# Fitting a nanobody to an ABM domain

How can a binder cover an oily surface without stranding the polar groups mixed into it? This site, on an ABM domain-containing protein from Geodermatophilus sabuli, combines aliphatic and aromatic side chains with carboxylates and loop backbone. Burying the former is generally favorable, while the latter need hydrogen-bond partners once water leaves.

Target sequence: MIIVAGTLTVAPEDREAYLDGCRAVVEQARAAPGCLEFAIGPDLVEDGRITVLERWRGRAELEAFRGSGPDDAQTAVLLAADVTEYDVVRAHDGPPLALPPSIGSPAASALLGKGVRDLRDVAALTERELLSWHGVGPKAVTRLREALAEAGLTFAG

Starting nanobody (VHH): QVQLQESGGGLVQAGGSLRLSCAASEHIDGIFADGWFRQAPGKEREFVAAIVWGSGNTYYADSVKGRFTISRDNAKRTQYLQMSSLKPEDTAVYYCAAIGPFPLTRSGGGLNYWGQGTQVTVSS

A model of the two together, with the target as the first chain:
């Protein structure tokens, strides 16, 4: 999943015309294969600021819709553009699946330092990867395996 | 198909004036502004002027400020570039454009439209 998010800035008096021009592309994007969300709107506080949020199933669908991106003509009338693509590494539905406290502080700190906070993050890792991390020993991995199983999950293959 | 048609180019002496016109064959959805660009031989295409739909705000390249004026007649779907105090360095092919907003993403047709170009030659 790809998220595209950020802001555009135009002169305040140009924003209405800019957003009106966006109607057609928003309609086309929402009808395009793999578009999960496509939203463009005025900022509540800053009159020339526009917010952008897109969600795409994959890069192939995004690139099929986007083509080569904006050209010189489009950028000539913007004051600023700060829009970034994010490759979603983790997306979890529903409540957190907490790490078991029984893995101990060294393992918990090692997992947190790698951005692993949820059993679904753990399920994306192999046992070999985890054992390679300083502070993660065989007992911690065994406890993680047990917790994964209770949640209906397993380590990556 | 939507077509943009430039007219009004030609040969003019330095210090002279020309008025370029650009008419759209039909209404175009997804447009934010009209503009003019130019390309001299062996150079990159460069921005000249733009006018925003609705607001009527105008934007100019520094090289043409005070000499060129862009305008639009909405009823005729026509934009104009009034060029005054022309210099030999203004010699180029001038292209009109209908400009869609960023971050719009399909190149080549859905969001930006280009004319065929009209030659402007300024003799010394």
């Amino acid at each position: 999943m790809i998220i595209v998010a950020g802001t555009l800035t135009v002169a305040p008096e140009d924003r209405e015309a800019y957003l009106d021009g966006c109607r057609a592309v928003v309609e086309q994007a929402r009808a395009a294969p793999g578009c999960l969300e496509f939203a463009i709107g005025p900022d509540l506080v800053e009159d020339g600021r526009i917010t952008v949020l897109e969600r795409w199933r994959g890069r192939a669908e995004l690139e099929a819709f986007r083509g080569s991106g904006p050209d010189d003509a489009q950028t000539a009338v913007l004051l600023a553009a700060d829009v970034t693509e994010y490759d979603v590494v983790r997306a979890h539905d529903g409540p957190p699946l907490a790490l078991p406290p029984s893995i101990g502080s060294p393992a918990a700190s090692a997992l947190l330092g790698k951005g692993v906070r949820d059993l679904r993050d753990v399920a994306a890792l192999t046992e070999r990867e985890l054992l390679s991390w300083h502070g993660v020993g065989p007992k911690a991995v065994t406890r993680l395996r047990e917790a994964l199983a209770e949640a209906g999950l397993t380590f990556a293959g | 198909q939507v077509q943009l048609q430039e007219s009004g180019g030609g040969l003019v002496q330095a210090g002279g004036s020309l008025r370029l016109s650009c008419a759209a064959s039909e209404h175009i959805d997804g447009i934010f502004a009209d503009g003019w660009f130019r390309q001299a031989p062996g150079k990159e295409r460069e921005f000249v002027a733009a006018i925003v739909w609705g607001s009527g705000n105008t934007y100019y390249a520094d090289s043409v400020k005070g000499r060129f004026t862009i305008s639009r007649d909405n009823a005729k779907r026509t934009q104009y570039l009034q060029m005054s105090s022309l210099k030999p360095e203004d010699t180029a092919v001038y292209y009109c454009a209908a400009i869609g907003p960023f971050p719009l993403t399909r190149s080549g047709g859905g969001l930006n439209y280009w004319g065929q170009g009209t030659q402007v030659t300024v003799s010394s």

Residues are numbered sequentially along each chain, not by an antibody scheme. All structures and outcomes here are computed from models of the interface, not measured. Each step mutates the baseline, the best design so far.

## 1. T105V/L111V

Could T105V/L111V weaken the interaction with the target?

Unlikely; predicted binding stays similar, and the baseline stands. In the binder's CDR3, Thr105 rests against target Arg66, and Leu111 against target Val25. Val105 only grazes Val25, and Val111 has no lasting partner. Binder Leu104 picks up target Ile40, which may offset the losses.

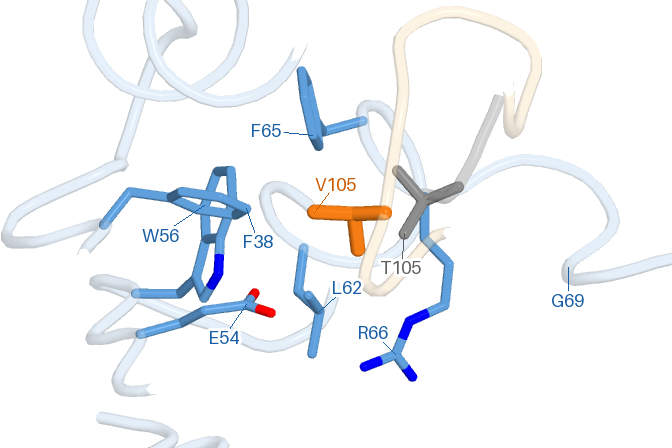
T105V beside target Glu54, Phe65 and Arg66, with the old side chain gray, the new one orange and target residues blue. These views use one predicted model apiece and draw its polar contacts as dashes; some don't hold up in repeat predictions, and the text doesn't count them.

## 2. D29Y/V52P

Is the D29Y/V52P variant predicted to strengthen or weaken binding?

It is predicted to weaken it. In CDR1, Tyr29 reaches target Ala24, where Asp29 had no regular contact. In CDR2, Pro52 touches target Asp14 as valine did, but binder Asn57 loses both its packing and its hydrogen bond with Asp14. Proline may distort CDR2, although neither mutation is tested alone.

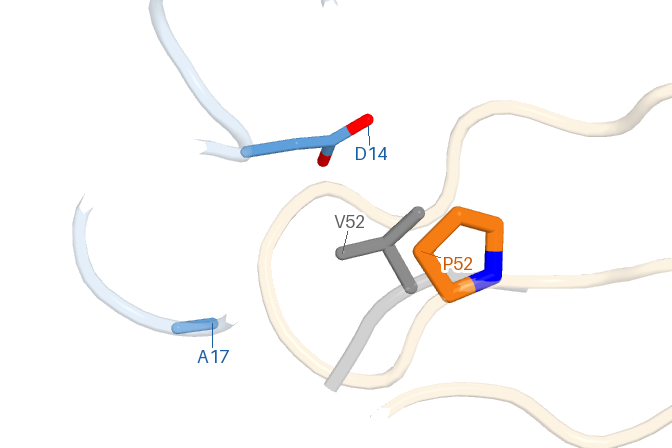
V52P near target Asp14 and Ala17.

## 3. L111K

How does L111K affect the binder's recognition of the target?

Predicted recognition is essentially the same, so the baseline stays. Lysine gives up leucine's contact with target Val25, and binder Asn57 lets go of target Glu13. Meanwhile, binder Phe102 gains target Gln74, and binder Leu104 gains target Phe38. As in step 1, the leucine at 111 looks dispensable.

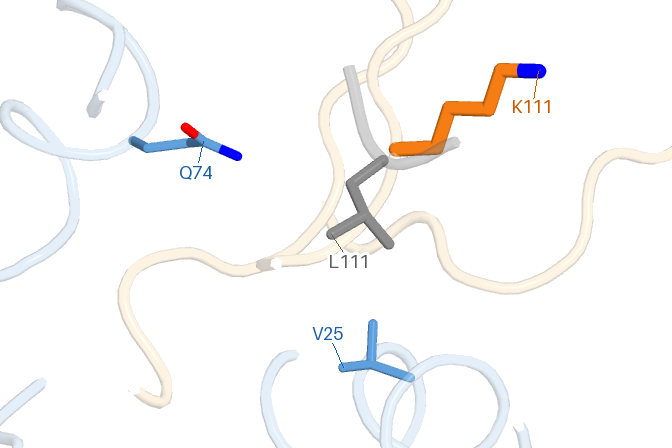
L111K with target Val25 and Gln74.

## 4. N57W/T105Y/N112R

True or false: relative to the baseline, N57W/T105Y/N112R would favor binding.

False; it is predicted to disfavor binding strongly. In the baseline, binder Asn57 hydrogen-bonds to target Glu13 and Asp14, binder Asn112 bonds to target Asp71, and binder Thr105 lies against target Arg66. The variant cannot be placed reliably. Three larger side chains could crowd the interface and break those bonds, but their effects cannot be separated.

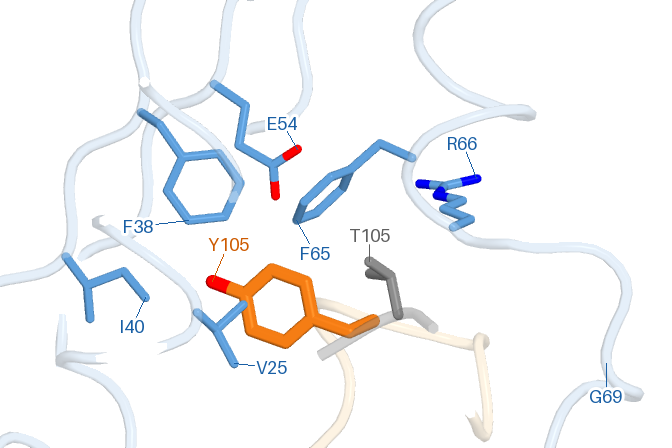
T105Y among target Phe38, Glu54, Phe65 and Arg66.

## 5. P101R

Quick check on P101R: gain, loss, or wash?

A predicted loss. Arginine keeps this CDR3 proline's contacts with target Tyr18, Gly21 and Cys22, and adds hydrogen bonds to the backbone of target Ala17 and Tyr18. Binder Arg45 also forms a salt bridge with target Asp72, and binder Thr105 reaches target Val25.

However, target Asp14 loses its hydrogen bond from binder Tyr59 and its packing with binder Asn57. A compact, rigid proline may seat the binder better against this helix than a long, charged chain, despite the extra bonds.

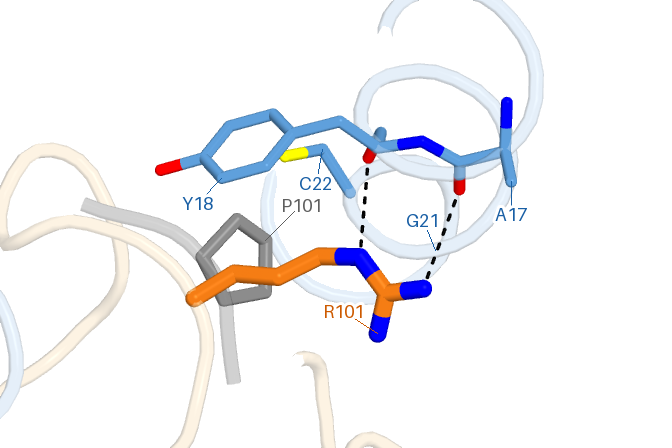
P101R against target Ala17, Tyr18, Gly21 and Cys22.

## 6. G100R/P101Y

Does G100R/P101Y damage binding?

It does; predicted binding suffers. Binder Gly100 normally brushes target Gln74, while binder Pro101 fits against the helix carrying target Gly21. No trustworthy arrangement emerges for the variant. Both replacements add bulk and change backbone preferences, so either could disrupt CDR3.

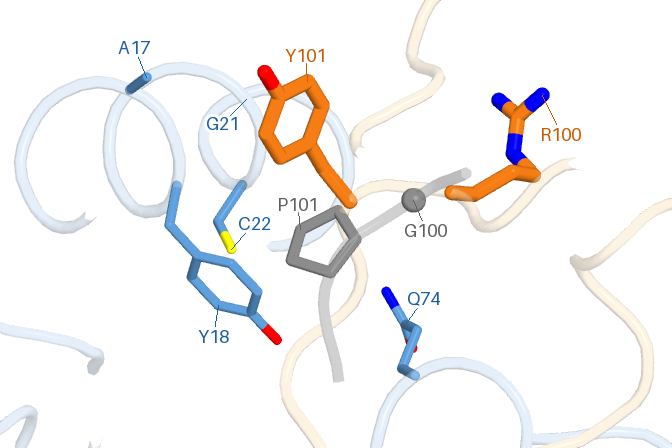
G100R/P101Y near target Tyr18, Gly21, Cys22 and Gln74.

## 7. T105S

Could T105S weaken the interaction?

Unlikely; predicted binding is about level, and the baseline is unchanged. Serine preserves threonine's contact with target Arg66 and adds a hydrogen bond to that residue's backbone. Binder Asn57 disengages from target Glu13. Threonine's methyl group seems unnecessary in this baseline.

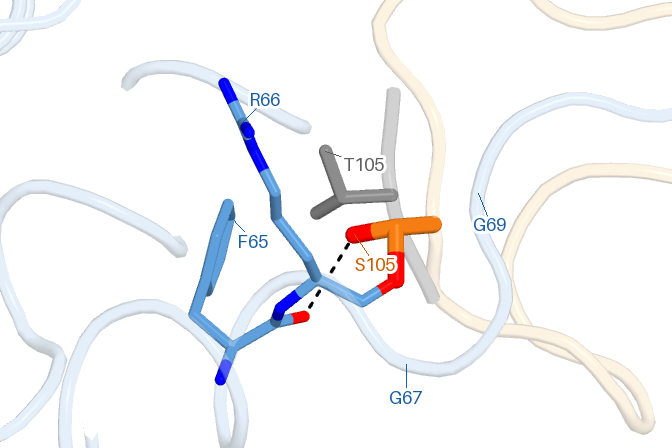
T105S beside target Phe65, Arg66 and Gly67.

## 8. D29N/G30V

Is D29N/G30V predicted to strengthen or weaken binding?

It is predicted to weaken it. Binder position 29 stays unengaged. Val30 settles against target Ala24, whereas glycine only skimmed target Gly21 and Ala24. Yet binder Phe102 loses target Leu8 and Leu78, suggesting that a small peripheral gain comes at the cost of deeper hydrophobic contact. Either mutation could be responsible.

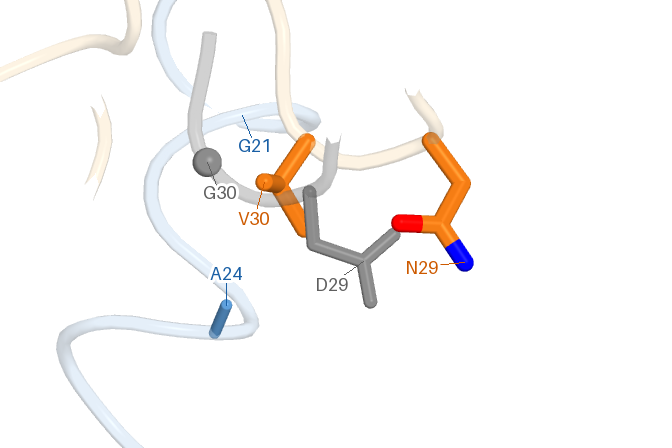
D29N/G30V near target Gly21 and Ala24.

## 9. G30L/F32K/F102Y

What does G30L/F32K/F102Y do to recognition?

Predicted recognition suffers badly. In the baseline, binder Gly30 sits at the edge, binder Phe32 covers target Ala17, Tyr18 and Val77, and binder Phe102 meets target Leu8, Pro70, Leu78 and Ala81. The variant's placement is uncertain. A charge and a hydroxyl could both be costly on these largely nonpolar patches, and leucine adds bulk, so no single cause stands out.

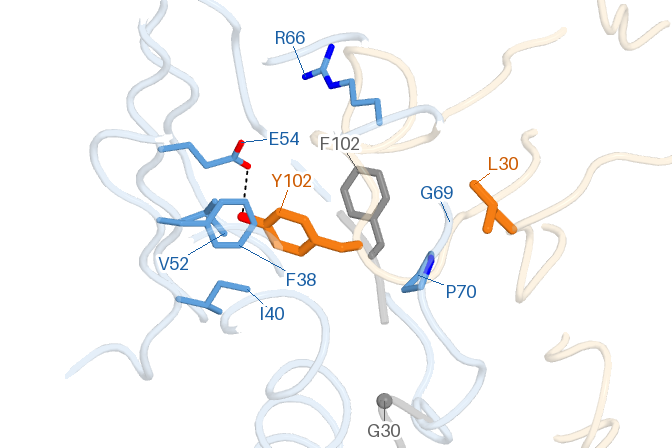
The G30L/F102Y changes, in a view showing target Phe38, Ile40, Glu54 and Pro70.

## 10. P101Y/P103L

True or false: P101Y/P103L would favor binding.

False; predicted binding is much worse. Binder Pro101 fits against target Tyr18, Gly21 and Cys22, while binder Pro103 lightly touches target Tyr18, Ile40 and Glu54. With both replaced, the model finds no dependable binding mode. Tyr101 recurs from step 6 and is a suspect, but leucine's effect at 103 is unresolved.

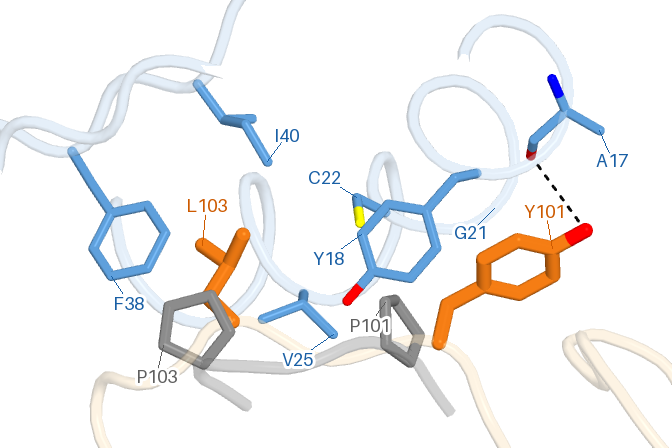
P101Y/P103L with target Tyr18, Cys22, Val25 and Phe38.

## 11. P103V

Is P103V a gain, a loss, or a wash?

A predicted gain, and it becomes the baseline. Where proline made only glancing contact, valine nestles against target Cys22, Val25 and Phe38. Its branched hydrocarbon plausibly fills this hydrophobic recess better.

Its neighbors adjust too: binder Phe102 gains target Gly69 and Gln74, and binder Thr105 hydrogen-bonds to target Glu54. The improvement comes even though binder Asn57 releases target Glu13 and binder Pro101 loses its backbone bond to Gln74.

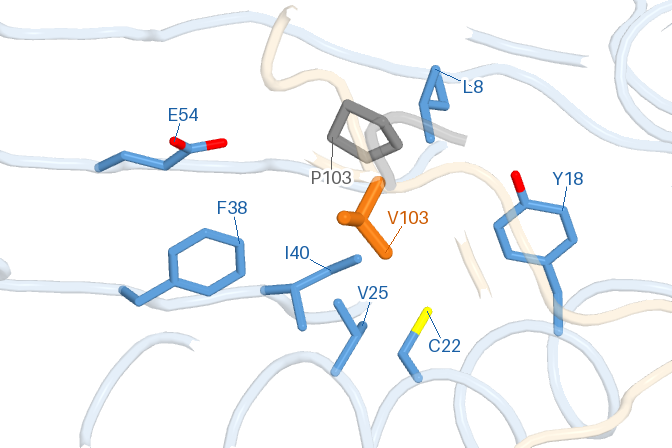
P103V among target Tyr18, Cys22, Val25 and Phe38.

## 12. L104P/R106S/L111E

Does L104P/R106S/L111E damage binding?

It doesn't; predicted binding improves, and all three mutations join the baseline. Binder Leu104 by now lies on target Val52 and Val83. Proline keeps both, adds target Leu8 and may stiffen the loop. Binder Arg106 only skirted target Arg66 and Gly67, whereas serine contacts target Phe65 and forms a backbone-to-backbone hydrogen bond with Gly67.

Glu111 has no steady partner, replacing a leucine that merely grazed target Gln28. Binder Thr105 gains target Trp56 and Arg66. The loop appears better seated, though the credit belongs to the set.

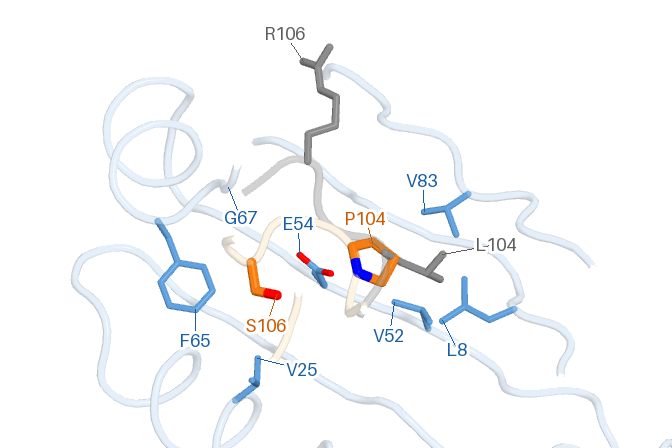
L104P/R106S with target Leu8, Val52, Phe65, Gly67 and Val83.

## 13. F32N/P101W/S107Q

Could F32N/P101W/S107Q weaken the interaction?

Yes, it is predicted to weaken it greatly. Binder Phe32 and Pro101 cover neighboring patches around target Tyr18, while binder Ser107 hovers by target residues 65 to 68. No convincing complex emerges for the variant. Losing an aromatic ring at 32 and forcing one in at 101 are both plausible causes, and glutamine's contribution is unknown.

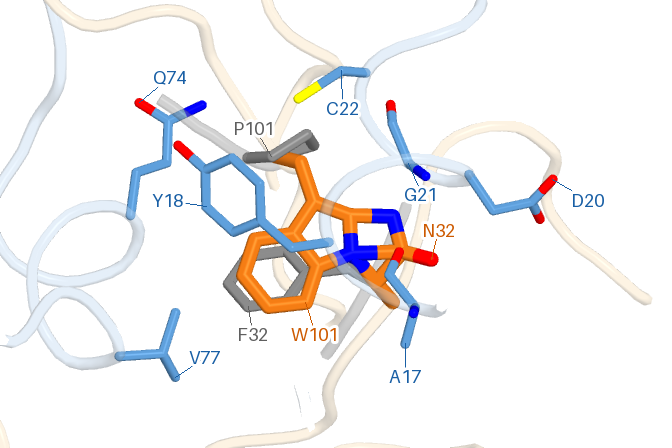
F32N/P101W near target Ala17, Tyr18, Gly21 and Val77.

## 14. I31S/F102W

Is I31S/F102W predicted to strengthen or weaken binding?

It is predicted to strengthen it, and both mutations carry forward. Binder position 31 only brushes target Gly21, before and after. Trp102 retains phenylalanine's contacts with target Gly69, Pro70, Gln74 and Leu78, along with the backbone bond to target Tyr18. It also reaches target Leu8 and hydrogen-bonds to the backbone of target Ser68.

An indole suits this setting, offering a broad nonpolar face and an NH donor. It is the likelier source of the gain, although it is not tested alone.

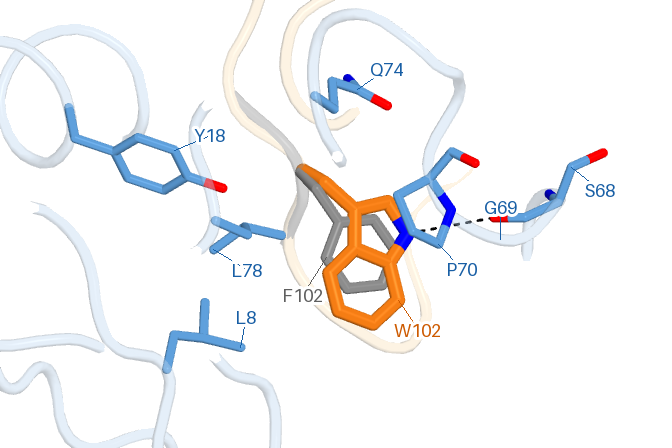
F102W among target Leu8, Tyr18, Ser68, Pro70 and Leu78.

## 15. N57L/Y59K/P104L

How does N57L/Y59K/P104L affect recognition?

Predicted recognition suffers severely, and the baseline stands. Binder Asn57 and Tyr59 both lose their hydrogen bonds to target Asp14. Leu57 just grazes target Leu79, and Lys59 keeps target Ala76 but loses Val77. Binder Ser55 gains a backbone bond to Asp14, apparently too little to compensate.

In CDR3, Leu104 holds target Val83 but not target Val52. Binder Val103 loses target Phe38, and binder Thr105 loses target Glu54 and Trp56. Both loops are disturbed, so the blame cannot be apportioned.

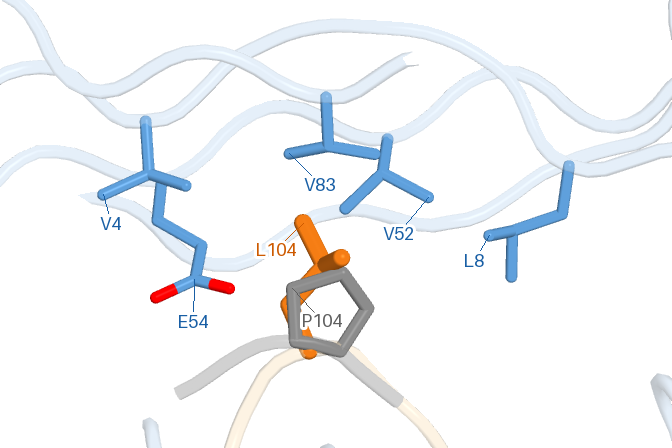
P104L near target Leu8, Val52 and Val83.

## What this target wants from a binder

The best design comes from step 14 and carries I31S/F102W/P103V/L104P/R106S/L111E. Its interface is confidently modelled, and its predicted binding is far better than the starting design's.

Final sequence: QVQLQESGGGLVQAGGSLRLSCAASEHIDGSFADGWFRQAPGKEREFVAAIVWGSGNTYYADSVKGRFTISRDNAKRTQYLQMSSLKPEDTAVYYCAAIGPWVPTSSGGGENYWGQGTQVTVSS

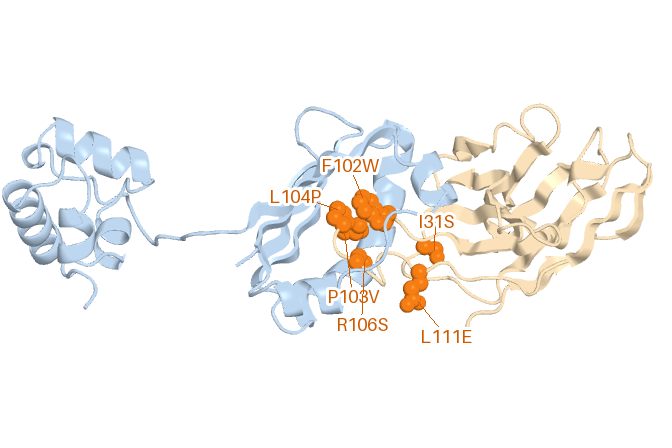
The whole final complex, with the target pale blue, the binder pale orange and side chains that differ from the start shown as orange spheres.

The predictions favor a closely fitted, mostly nonpolar CDR3. On the binder, that means compact Pro101 against the target's Gly21 helix, a large aromatic donor such as Trp102 between target Leu8 and the Ser68 loop, branched Val103 against target Val25 and Phe38, and Pro104 over target Val52 and Val83. Only the gain from Val103 is isolated. Binder Thr105 supplies a small hydroxyl for target Glu54, while position 111 tolerates varied side chains.

Around this core, the favored designs keep aromatic binder Phe32 over target Tyr18 and Val77, with framework Phe37 and Phe47 against the target's Ala73 helix. They also keep hydrogen-bond donors: binder Ser55, Asn57 and Tyr59 for target Asp14, and binder Asn112 for target Asp71. The bond from binder Asn57 to target Glu13 appears expendable.

The predictions argue against bulky residues at binder position 101, polar replacements for binder Phe32, and changes that loosen the hold on target Asp14, though most of that evidence comes from combined mutations. They favor a new contact only when the surrounding fit survives.